Engineer: The target is arogenate dehydrogenase from Cyanophyceae, and the binder is a small protein of 69 residues.
Target sequence: MKIGIVGLGLIGGSLAIDWHPHHRIIGVSRSAETIRQALEAGIIEDGGASLALLSGCEVIFICTPIDHVLSAIEALAAVVPTGTVLSDVASVKGAIVPAAEALWPTFVGGHPMAGSAAQGLAAAQARLFVGRPYVFTPTAATPKAALEVVAGLVGQLGARIYYCAAAEHDRAVARISHLPVFVSAALLANLEASGDALAAELASSGFFDTSRVGGGNPQLGTAMAAWNREALLAELHRYREQLAFFEQQIALGEWQALEQSLQRCQQVRRQIFAPPPATGDSG
Starting binder sequence: MSLKFSDMTDEELRDFARFLAELYLKDPENFHMPGVDPRDGEEKMKKSPLPKLAKYFREALKELKEEQQ

The predicted pose of the binder on its target:
Amino acid sequence: MKIGIVGLGLIGGSLAIDWHPHHRIIGVSRSAETIRQALEAGIIEDGGASLALLSGCEVIFICTPIDHVLSAIEALAAVVPTGTVLSDVASVKGAIVPAAEALWPTFVGGHPMAGSAAQGLAAAQARLFVGRPYVFTPTAATPKAALEVVAGLVGQLGARIYYCAAAEHDRAVARISHLPVFVSAALLANLEASGDALAAELASSGFFDTSRVGGGNPQLGTAMAAWNREALLAELHRYREQLAFFEQQIALGEWQALEQSLQRCQQVRRQIFAPPPATGDSG
Amino acid sequence: MSLKFSDMTDEELRDFARFLAELYLKDPENFHMPGVDPRDGEEKMKKSPLPKLAKYFREALKELKEEQQ
């Protein structure tokens, strides 16, 4: 299959690496150096800065930053044939999917749950998606053949494919991905605002681990808030309620109740990250 | 606005559920839809945010298996 990739960073480059043995990959990037490196690595057969290079592709994955996805679709609409399948990889679906479908009817919203702070083609790696969730957010308007094409390609990556509505996706990722960025950043902001040089000197592995994602790419965190604003605000409010609950238990000296609350948190974490049970086929 | 499956009409949900069931039968290893997928177990099904879609998916899956026999 002839596959176009717009943006050859961590995600787009990793798609190119995994697909190039069995597919013809055409890459588009604004970086001539990135194109040169991808050509030298043999993961694309052709590439450049012009989206017109993608006019012969059967499917195109838009792996740009989220704030460029819709403009990329508009530009592609001018240069690719009607019926070309487009999919994105952005971390927010609700603000993308309806607008993308209005611009291009054969669009399928997607989001690989590959987590890394690393950027650029140098961070791309083989088998990035193996065993990781890859979410598709089809609508009633999504053409069946288009979804089959992208699901087939993603299945070749060894990903675990999930289907949900865009609103359900955005609520879930606000909860498990976006909220943690801002909670983590708030740990850093709180320490800075205190001016406590002793606390800064004593910071150790616990603070290092919990502040990691809050110290990540500010443009990415800002985009999460801007593109998933309503869902993230709701989760921030819910999180503050949980903090208020712990604060009240501490203030009242309810040590047994506090321990039970923390034991429940321990159980929840174990459940989320437990290995899946051996498959019992219910079919 | 097509942000939620619950905004679909019953006819749209039945057609969509049949399509999802076809995807499932083609490659069950690569189909995951919590609260809809019958392999998730009773607890997840009771908590399904999409009870109509789950029902129509199971009906469509049964119909498709019968058509293949």
């Amino acid at each position: 299959m002839k596959i176009g990739i717009v943006g050859l960073g961590l995600i787009g480059g990793s798609l190119a690496i995994d697909w190039h043995p069995h597919h013809r990959i055409i890459g588009v990037s604004r970086s001539a150096e990135t194109i040169r490196q991808a050509l030298e690595a043999g993961i694309i057969e052709d590439g450049g800065a012009s989206l017109a290079l993608l006019s012969g592709c059967e499917v195109i994955f838009i792996c740009t930053p989220i704030d460029h996805v819709l403009s990329a679709i508009e530009a592609l609409a001018a240069v690719v044939p009607t019926g070309t399948v487009l999919s994105d990889v952005a971390s927010v679906k609700g603000a993308i999917v309806p607008a993308a479908e209005a611009l291009w009817p054969t669009f399928v919203g997607g989001h690989p749950m590959a987590g890394s702070a690393a950027q650029g083609l140098a961070a791309a790696q083989a088998r990035l998606f193996v065993g990781r969730p890859y979410v598709f957010t089809p609508t009633a308007a999504t053409p069946k053949a288009a979804l089959e094409v992208v699901a087939g390609l993603v299945g070749q990556l060894g990903a675990r494919i999930y289907y949900c509505a865009a609103a359900e996706h955005d609520r879930a990722v606000a909860r498990i991905s976006h909220l943690p960025v801002f909670v983590s950043a708030a740990l850093l902001a709180n320490l800075e605002a205190s001016g406590d040089a002793l606390a800064a000197e004593l910071a150790s592995s616990g603070f290092f681990d919990t502040s990691r994602v809050g110290g990540g790419n500010p443009q990415l965190g800002t985009a999460m808030a801007a593109w998933n604003r309503e869902a993230l605000l709701a989760e921030l409010h819910r999180y503050r309620e949980q903090l208020a609950f712990f604060e009240q238990q501490i203030a009242l000296g309810e040590w047994q109740a506090l321990e039970q609350s923390l034991q429940r948190c321990q159980q929840v974490r174990r459940q989320i990250f437990a290995p899946p049970p051996a498959t019992g086929d219910s079919g | 606005m097509s942000l939620k499956f619950s905004d679909m009409t019953d006819e749209e949900l039945r057609d969509f559920a049949r399509f999802l069931a076809e995807l499932y039968l083609k490659d069950p290893e690569n189909f995951h839809m919590p609260g809809v997928d019958p392999r998730d177990g009773e607890e997840k099904m009771k908590k399904s945010p999409l009870p109509k879609l789950a029902k129509y998916f199971r009906e469509a899956l049964k119909e498709l298996k019968e058509e293949q026999q």
All structures here are computer models, and the binding effects are predictions from scoring those modelled interfaces, not measurements. The first change is L20M, in the binder's first helix. What does it do to the starting sequence?

Analyst: Computed binding goes up, so L20M is kept and the sequence carrying it becomes the parent sequence for the next step. Before the change, Leu20 has no lasting contact with the target. Met20 rests against the target's Tyr163. A likely reason is that methionine's longer, flexible side chain reaches an aromatic surface that leucine falls short of.

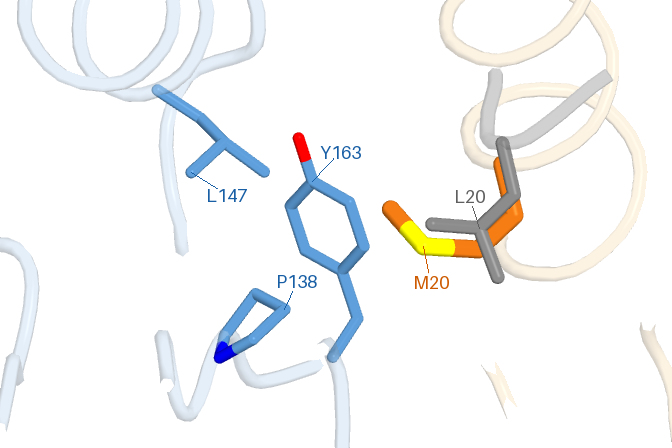
L20M in close-up, with the old side chain in gray, the new one in orange and target residues Pro138, Leu147 and Tyr163 in blue. Only one of the repeated predictions is pictured each time, with dashes for its possible hydrogen bonds; only those that persist from model to model count as bonds in the text.

Engineer: The next step moves to the loop after that helix, where His32 lies along the target's Arg160, Ile161 and Tyr162. The change is H32Y. How does tyrosine compare?

Analyst: It is predicted to be harmful, and the parent sequence keeps His32. Tyr32 still lies against all three target residues, and the binder's backbone at this position still hydrogen-bonds to the backbone of Ile161 and Tyr163. What disappears is the hydrogen bond from the histidine side chain to the backbone of Ile161. Losing that polar contact probably costs more than the larger aromatic ring returns.

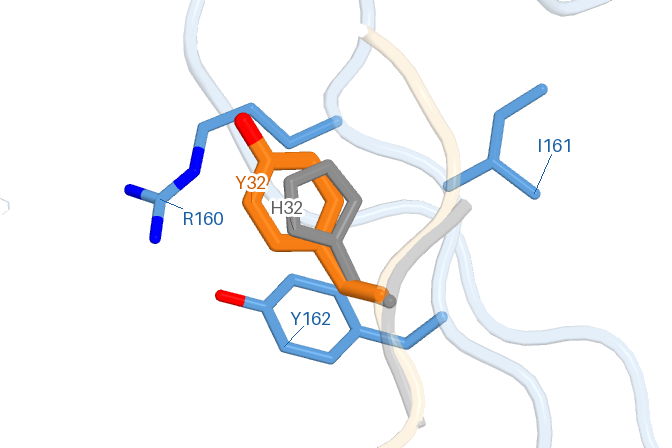
H32Y in close-up, with target residues Arg160, Ile161 and Tyr162.

Engineer: Back in the first helix, Phe19 sits over the target's Lys144 and Leu147. What happens with F19H?

Analyst: Computed binding goes down sharply, so Phe19 stays. His19 touches the same two target residues, which means the list of contacts alone doesn't account for the size of the drop. One plausible reason is that histidine is smaller and more polar than phenylalanine, and so a poorer partner for the greasy side chain of Leu147.

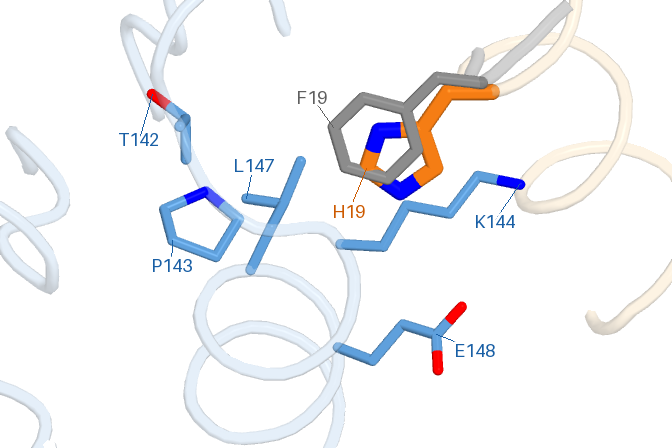
F19H in close-up, with target residues Thr142, Pro143, Lys144, Leu147 and Glu148.

Engineer: Asn30 is in the loop just ahead of His32. Its side chain hydrogen-bonds to the backbone of the target's Ala159 and Ile161, and it also rests on Ile161. The change is N30Y. Does the loop accept it?

Analyst: No, the change is predicted to be very harmful, and the parent sequence is unchanged. The model doesn't settle on a trustworthy placement for the variant, so its contacts can't be compared with the old ones. Size is a reasonable suspect: tyrosine is much bulkier than asparagine and may not fit where the smaller side chain does.

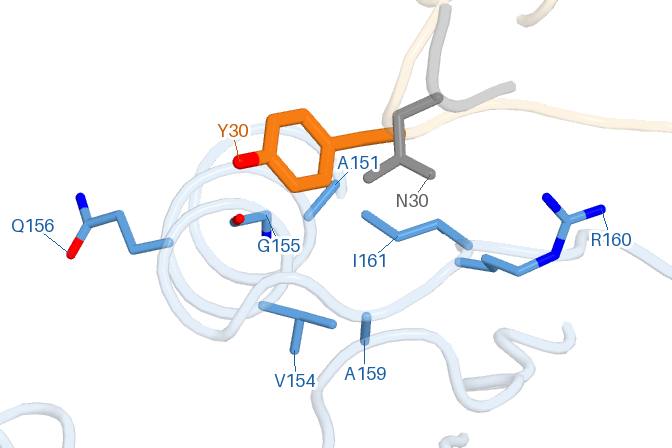
N30Y in close-up, with the variant laid onto the earlier design's pose and target residues Ala151, Val154, Gly155, Gln156, Ala159, Arg160 and Ile161.

Engineer: Now the loop before the first helix. Met8 lies against the target's Ala140, and the change is M8I, one greasy side chain for another. Is that a quiet swap?

Analyst: Far from it: computed binding falls a long way, and Met8 is retained. Ile8 still meets Ala140, so the trouble shows up elsewhere. Leu3 loses its backbone hydrogen bond with the target's Ala167, Lys4 comes away from Ala167, and Phe5 loses Cys164. A new contact between the binder's Pro49 and the target's Glu168 doesn't make up for this. Isoleucine's branched, stiffer shape may disturb how the whole segment lies, but the contacts don't show why.

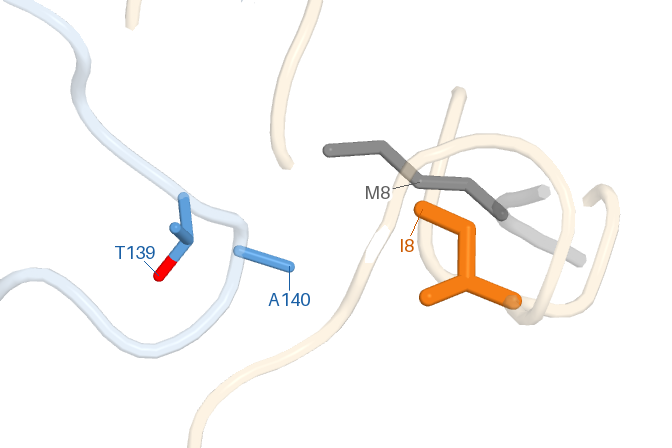
M8I in close-up, with target residues Thr139 and Ala140.

Engineer: Phe5 is in that same segment, against the target's Cys164 and Ala165. The change is F5N. What follows?

Analyst: The predicted loss is large, and the change is dropped. Asn5 makes no lasting contact with the target. Its neighbours suffer too: Leu3 leaves Pro98 and loses its backbone hydrogen bond with Ala167, while Lys4 no longer touches Ala167. Phenylalanine's large greasy surface seems to help hold this stretch in place, and a small polar side chain can't replace it.

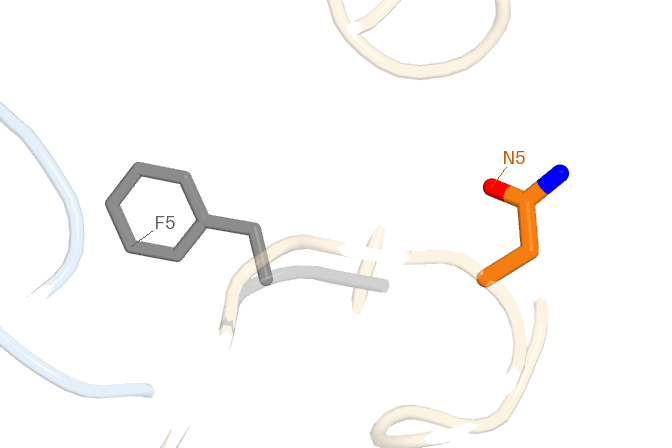
F5N in close-up, with the old binder laid onto the new pose and no target residue close enough to be drawn.

Engineer: Return to Asn30, this time with N30G. Glycine removes the side chain instead of enlarging it. Does that suit the loop?

Analyst: This is also predicted to be very harmful, and Asn30 remains in the parent sequence. Gly30 keeps only a faint contact with the target's Ile161, and the side-chain hydrogen bonds to the backbone of Ala159 and Ile161 are gone. Glycine has no side chain with which to make them, which is probably much of the cost. Taken with N30Y, the result suggests a side chain that is both compact and polar.

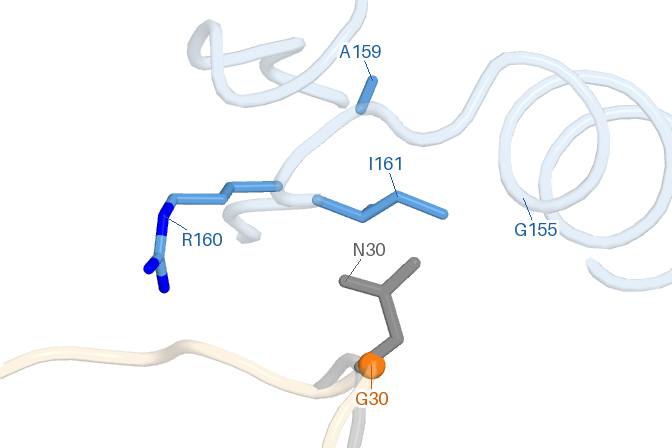
N30G in close-up, with target residues Gly155, Ala159, Arg160 and Ile161.

Engineer: Position 5 comes up again with F5Q. Glutamine is longer than asparagine. Does the extra length rescue anything?

Analyst: It doesn't: computed binding drops heavily, and Phe5 stays. Gln5 has no stable contact with the target, and the neighbours lose what they lose with asparagine, namely Leu3's contact with Pro98, its backbone hydrogen bond with Ala167, and Lys4's contact with Ala167. The shared feature of the two replacements is polarity, so the missing greasy, aromatic surface is the likelier problem than length.

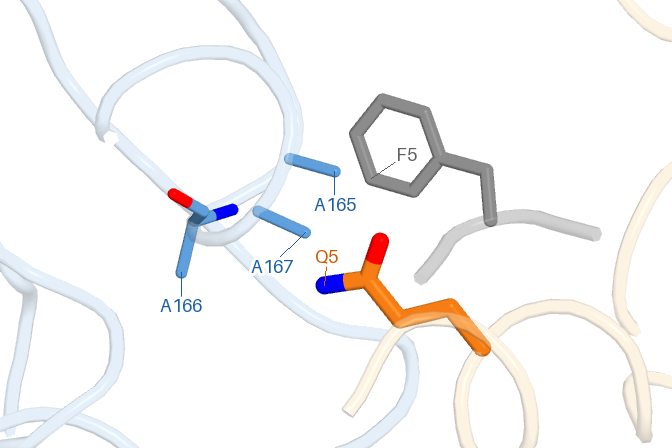
F5Q in close-up, with the old binder laid onto the new pose and target residues Ala165, Ala166 and Ala167.

Engineer: Position 19 gets another change, F19Y. Tyrosine keeps the aromatic ring and adds a hydroxyl. How does it fare over Lys144 and Leu147?

Analyst: Badly, with a large predicted loss, so Phe19 is kept. Tyr19 still covers both target residues and even gains a side-chain hydrogen bond to the backbone of Lys144. On contacts alone it should look at least as good, so they don't explain the result. As with histidine, the added polarity may be unwelcome on this patch.

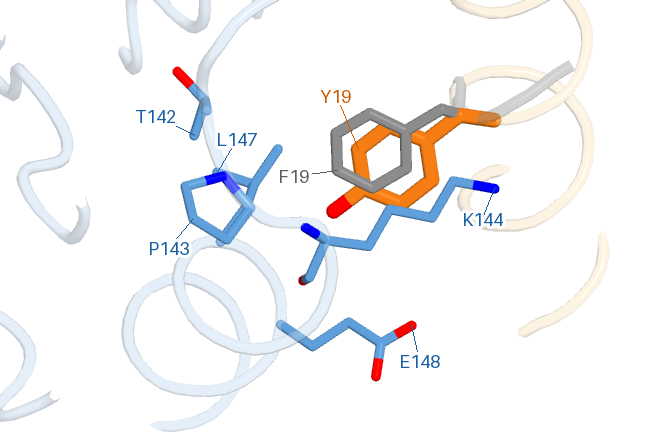
F19Y in close-up, with target residues Thr142, Pro143, Lys144, Leu147 and Glu148.

Engineer: The next step is in the loop towards the binder's far end, where Leu50 only grazes the target's Glu168. The change is L50N. What does asparagine do there?

Analyst: Computed binding goes up, and L50N is carried forward, giving a parent sequence with both Met20 and Asn50. Asn50 hydrogen-bonds to Glu168, and the neighbouring Pro49 now rests against the same residue. The inference is simple: a charged glutamate is better matched by a polar side chain than by a greasy one.

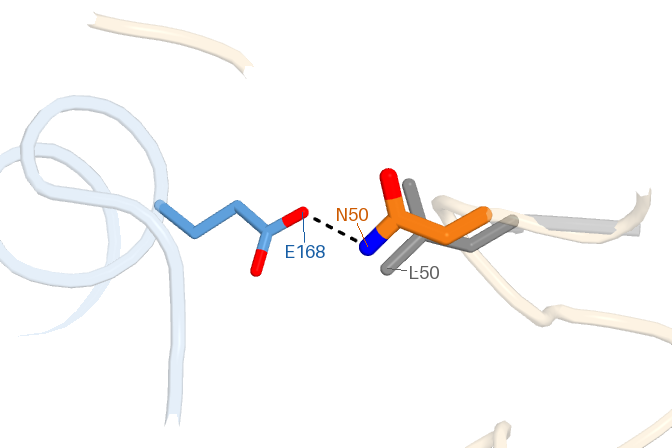
L50N in close-up, with target residue Glu168.

Engineer: Leu23, in the first helix, touches the target's Leu147 and Tyr163. What about L23T?

Analyst: It is predicted to be harmful, and the parent sequence retains Leu23. Thr23 keeps Tyr163 but loses Leu147. Nearby, Phe16 picks up the target's Thr139 and Met20 picks up Pro138, yet these gains don't compensate. Threonine is smaller and more polar than leucine, so it probably fills the greasy space beside Leu147 less well.

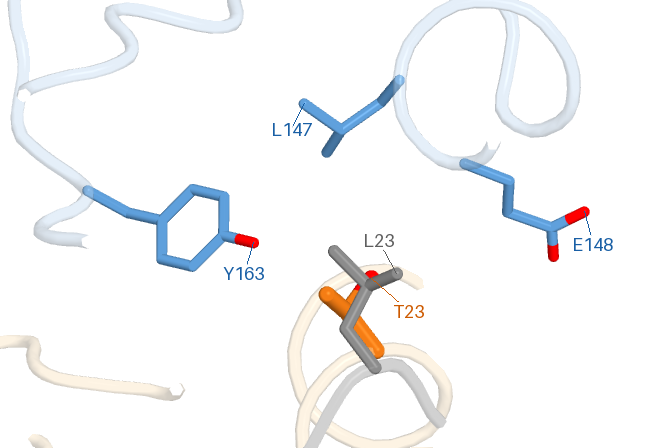
L23T in close-up, with target residues Leu147, Glu148 and Tyr163.

Engineer: His32 is changed once more, to valine: H32V. Is a compact greasy side chain any better than tyrosine there?

Analyst: Computed binding goes down again, and His32 stays. The backbone hydrogen bonds with Ile161 and Tyr163 survive, but Val32 touches only Tyr162, giving up Arg160 and Ile161. The side-chain hydrogen bond to the backbone of Ile161 is lost, as it is with tyrosine. That shared loss is the most economical explanation for both results.

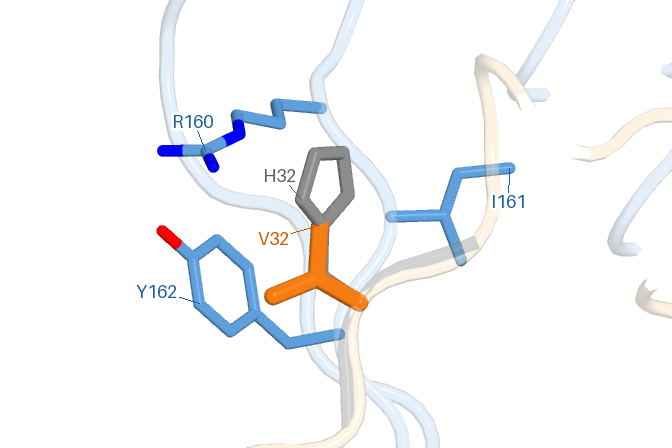
H32V in close-up, with target residues Arg160, Ile161 and Tyr162.

Engineer: Glu29, in the loop beside Asn30, has only a marginal contact with the target's Ser282. What does E29A do?

Analyst: The change is predicted to be harmless, with computed binding about level. It brings no gain, so the parent sequence keeps Glu29. Ala29 has no lasting contact with the target, and since the glutamate has so little to lose, the flat result makes sense.

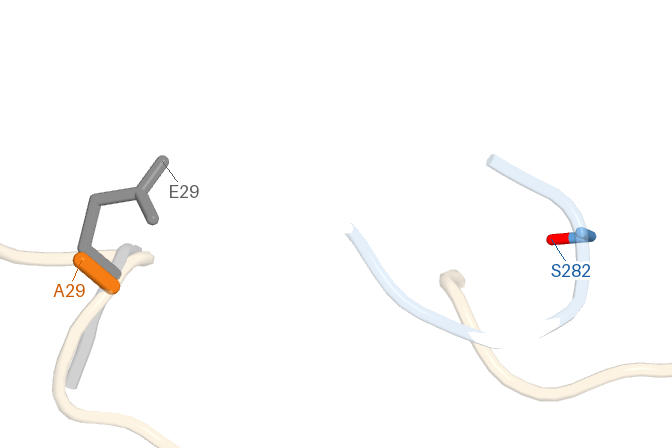
E29A in close-up, with target residue Ser282.

Engineer: Next is K4D, in the segment before the first helix. Lys4 lies against the target's Ala167, and this change reverses its charge. Which way does it go?

Analyst: Down: the change is predicted to be harmful, and Lys4 remains. Asp4 forms a salt bridge with the target's Arg171 but gives up the contact with Ala167. Aspartate is shorter than lysine and covers less surface, so the new charge pair may not repay the lost packing.

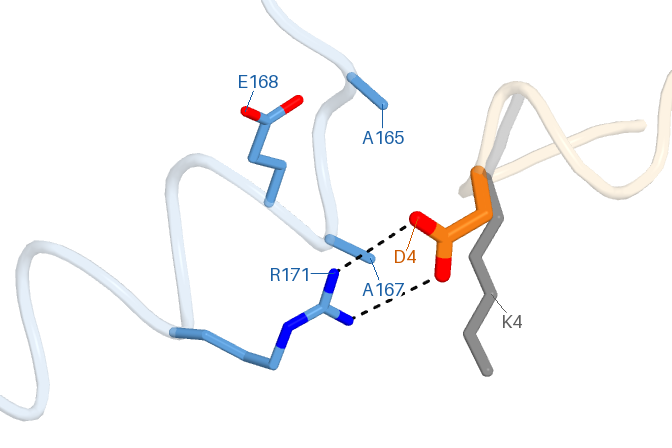
K4D in close-up, with target residues Ala165, Ala167, Glu168 and Arg171.

Engineer: One more change at position 19: F19I, which is greasy but not aromatic. How does it compare with phenylalanine?

Analyst: Computed binding is essentially unchanged, so the parent sequence stands with Phe19. Ile19 keeps Lys144 but loses Leu147. Around it, Phe16 gains Thr139 and Glu22 gains Lys144, though Glu22 also ends up near the target's Glu148, which has the same charge. These shifts may roughly cancel. The side chain's greasy character seems to matter more here than its ring.

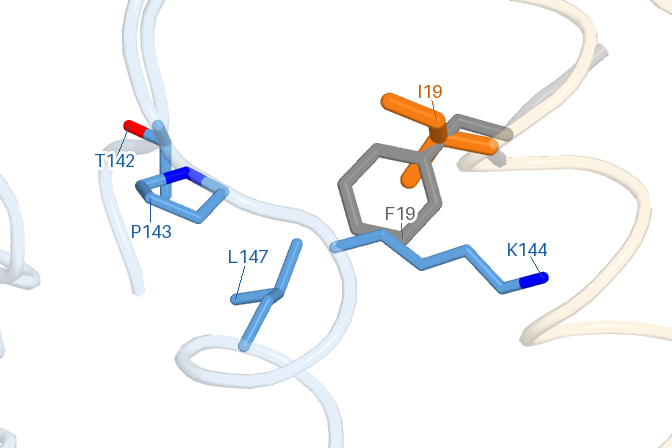
F19I in close-up, with target residues Thr142, Pro143, Lys144 and Leu147.

Engineer: Which sequence is the overall best, and how does it compare with the start?

Analyst: It is the parent sequence from the L50N step, which differs from the start by L20M and L50N. Its computed binding is far better than the starting sequence's, and its modelled interface is a confident one.
Final binder sequence: MSLKFSDMTDEELRDFARFMAELYLKDPENFHMPGVDPRDGEEKMKKSPNPKLAKYFREALKELKEEQQ

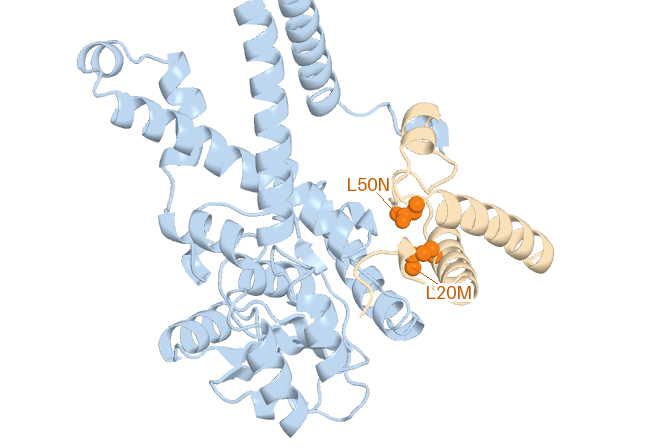
The whole final complex, with the target in pale blue, the binder in pale orange and the side chains that differ from the start as orange spheres.

Engineer: What, then, does this target want from a binder?

Analyst: The predictions favor a greasy face on the first helix. Position 19 should be phenylalanine or isoleucine over Lys144 and Leu147, not histidine or tyrosine. Position 23 favors leucine over threonine, and position 20 favors methionine, which reaches Tyr163.

Ahead of the helix, keep Phe5 against Cys164 and Ala165, and avoid polar replacements. Met8 is favored over isoleucine, though the reason is unclear, and Lys4 over aspartate.

In the loop after the helix, keep His32 and Asn30, whose side chains hydrogen-bond to the target's backbone. Avoid tyrosine or valine at 32, and tyrosine or glycine at 30. Near Glu168, a polar side chain such as Asn50 is favored over a greasy one. Position 29 appears tolerant, at least of alanine. Phe31, Met33 and Pro34 also touch the target, but no change tests them, so their importance remains open.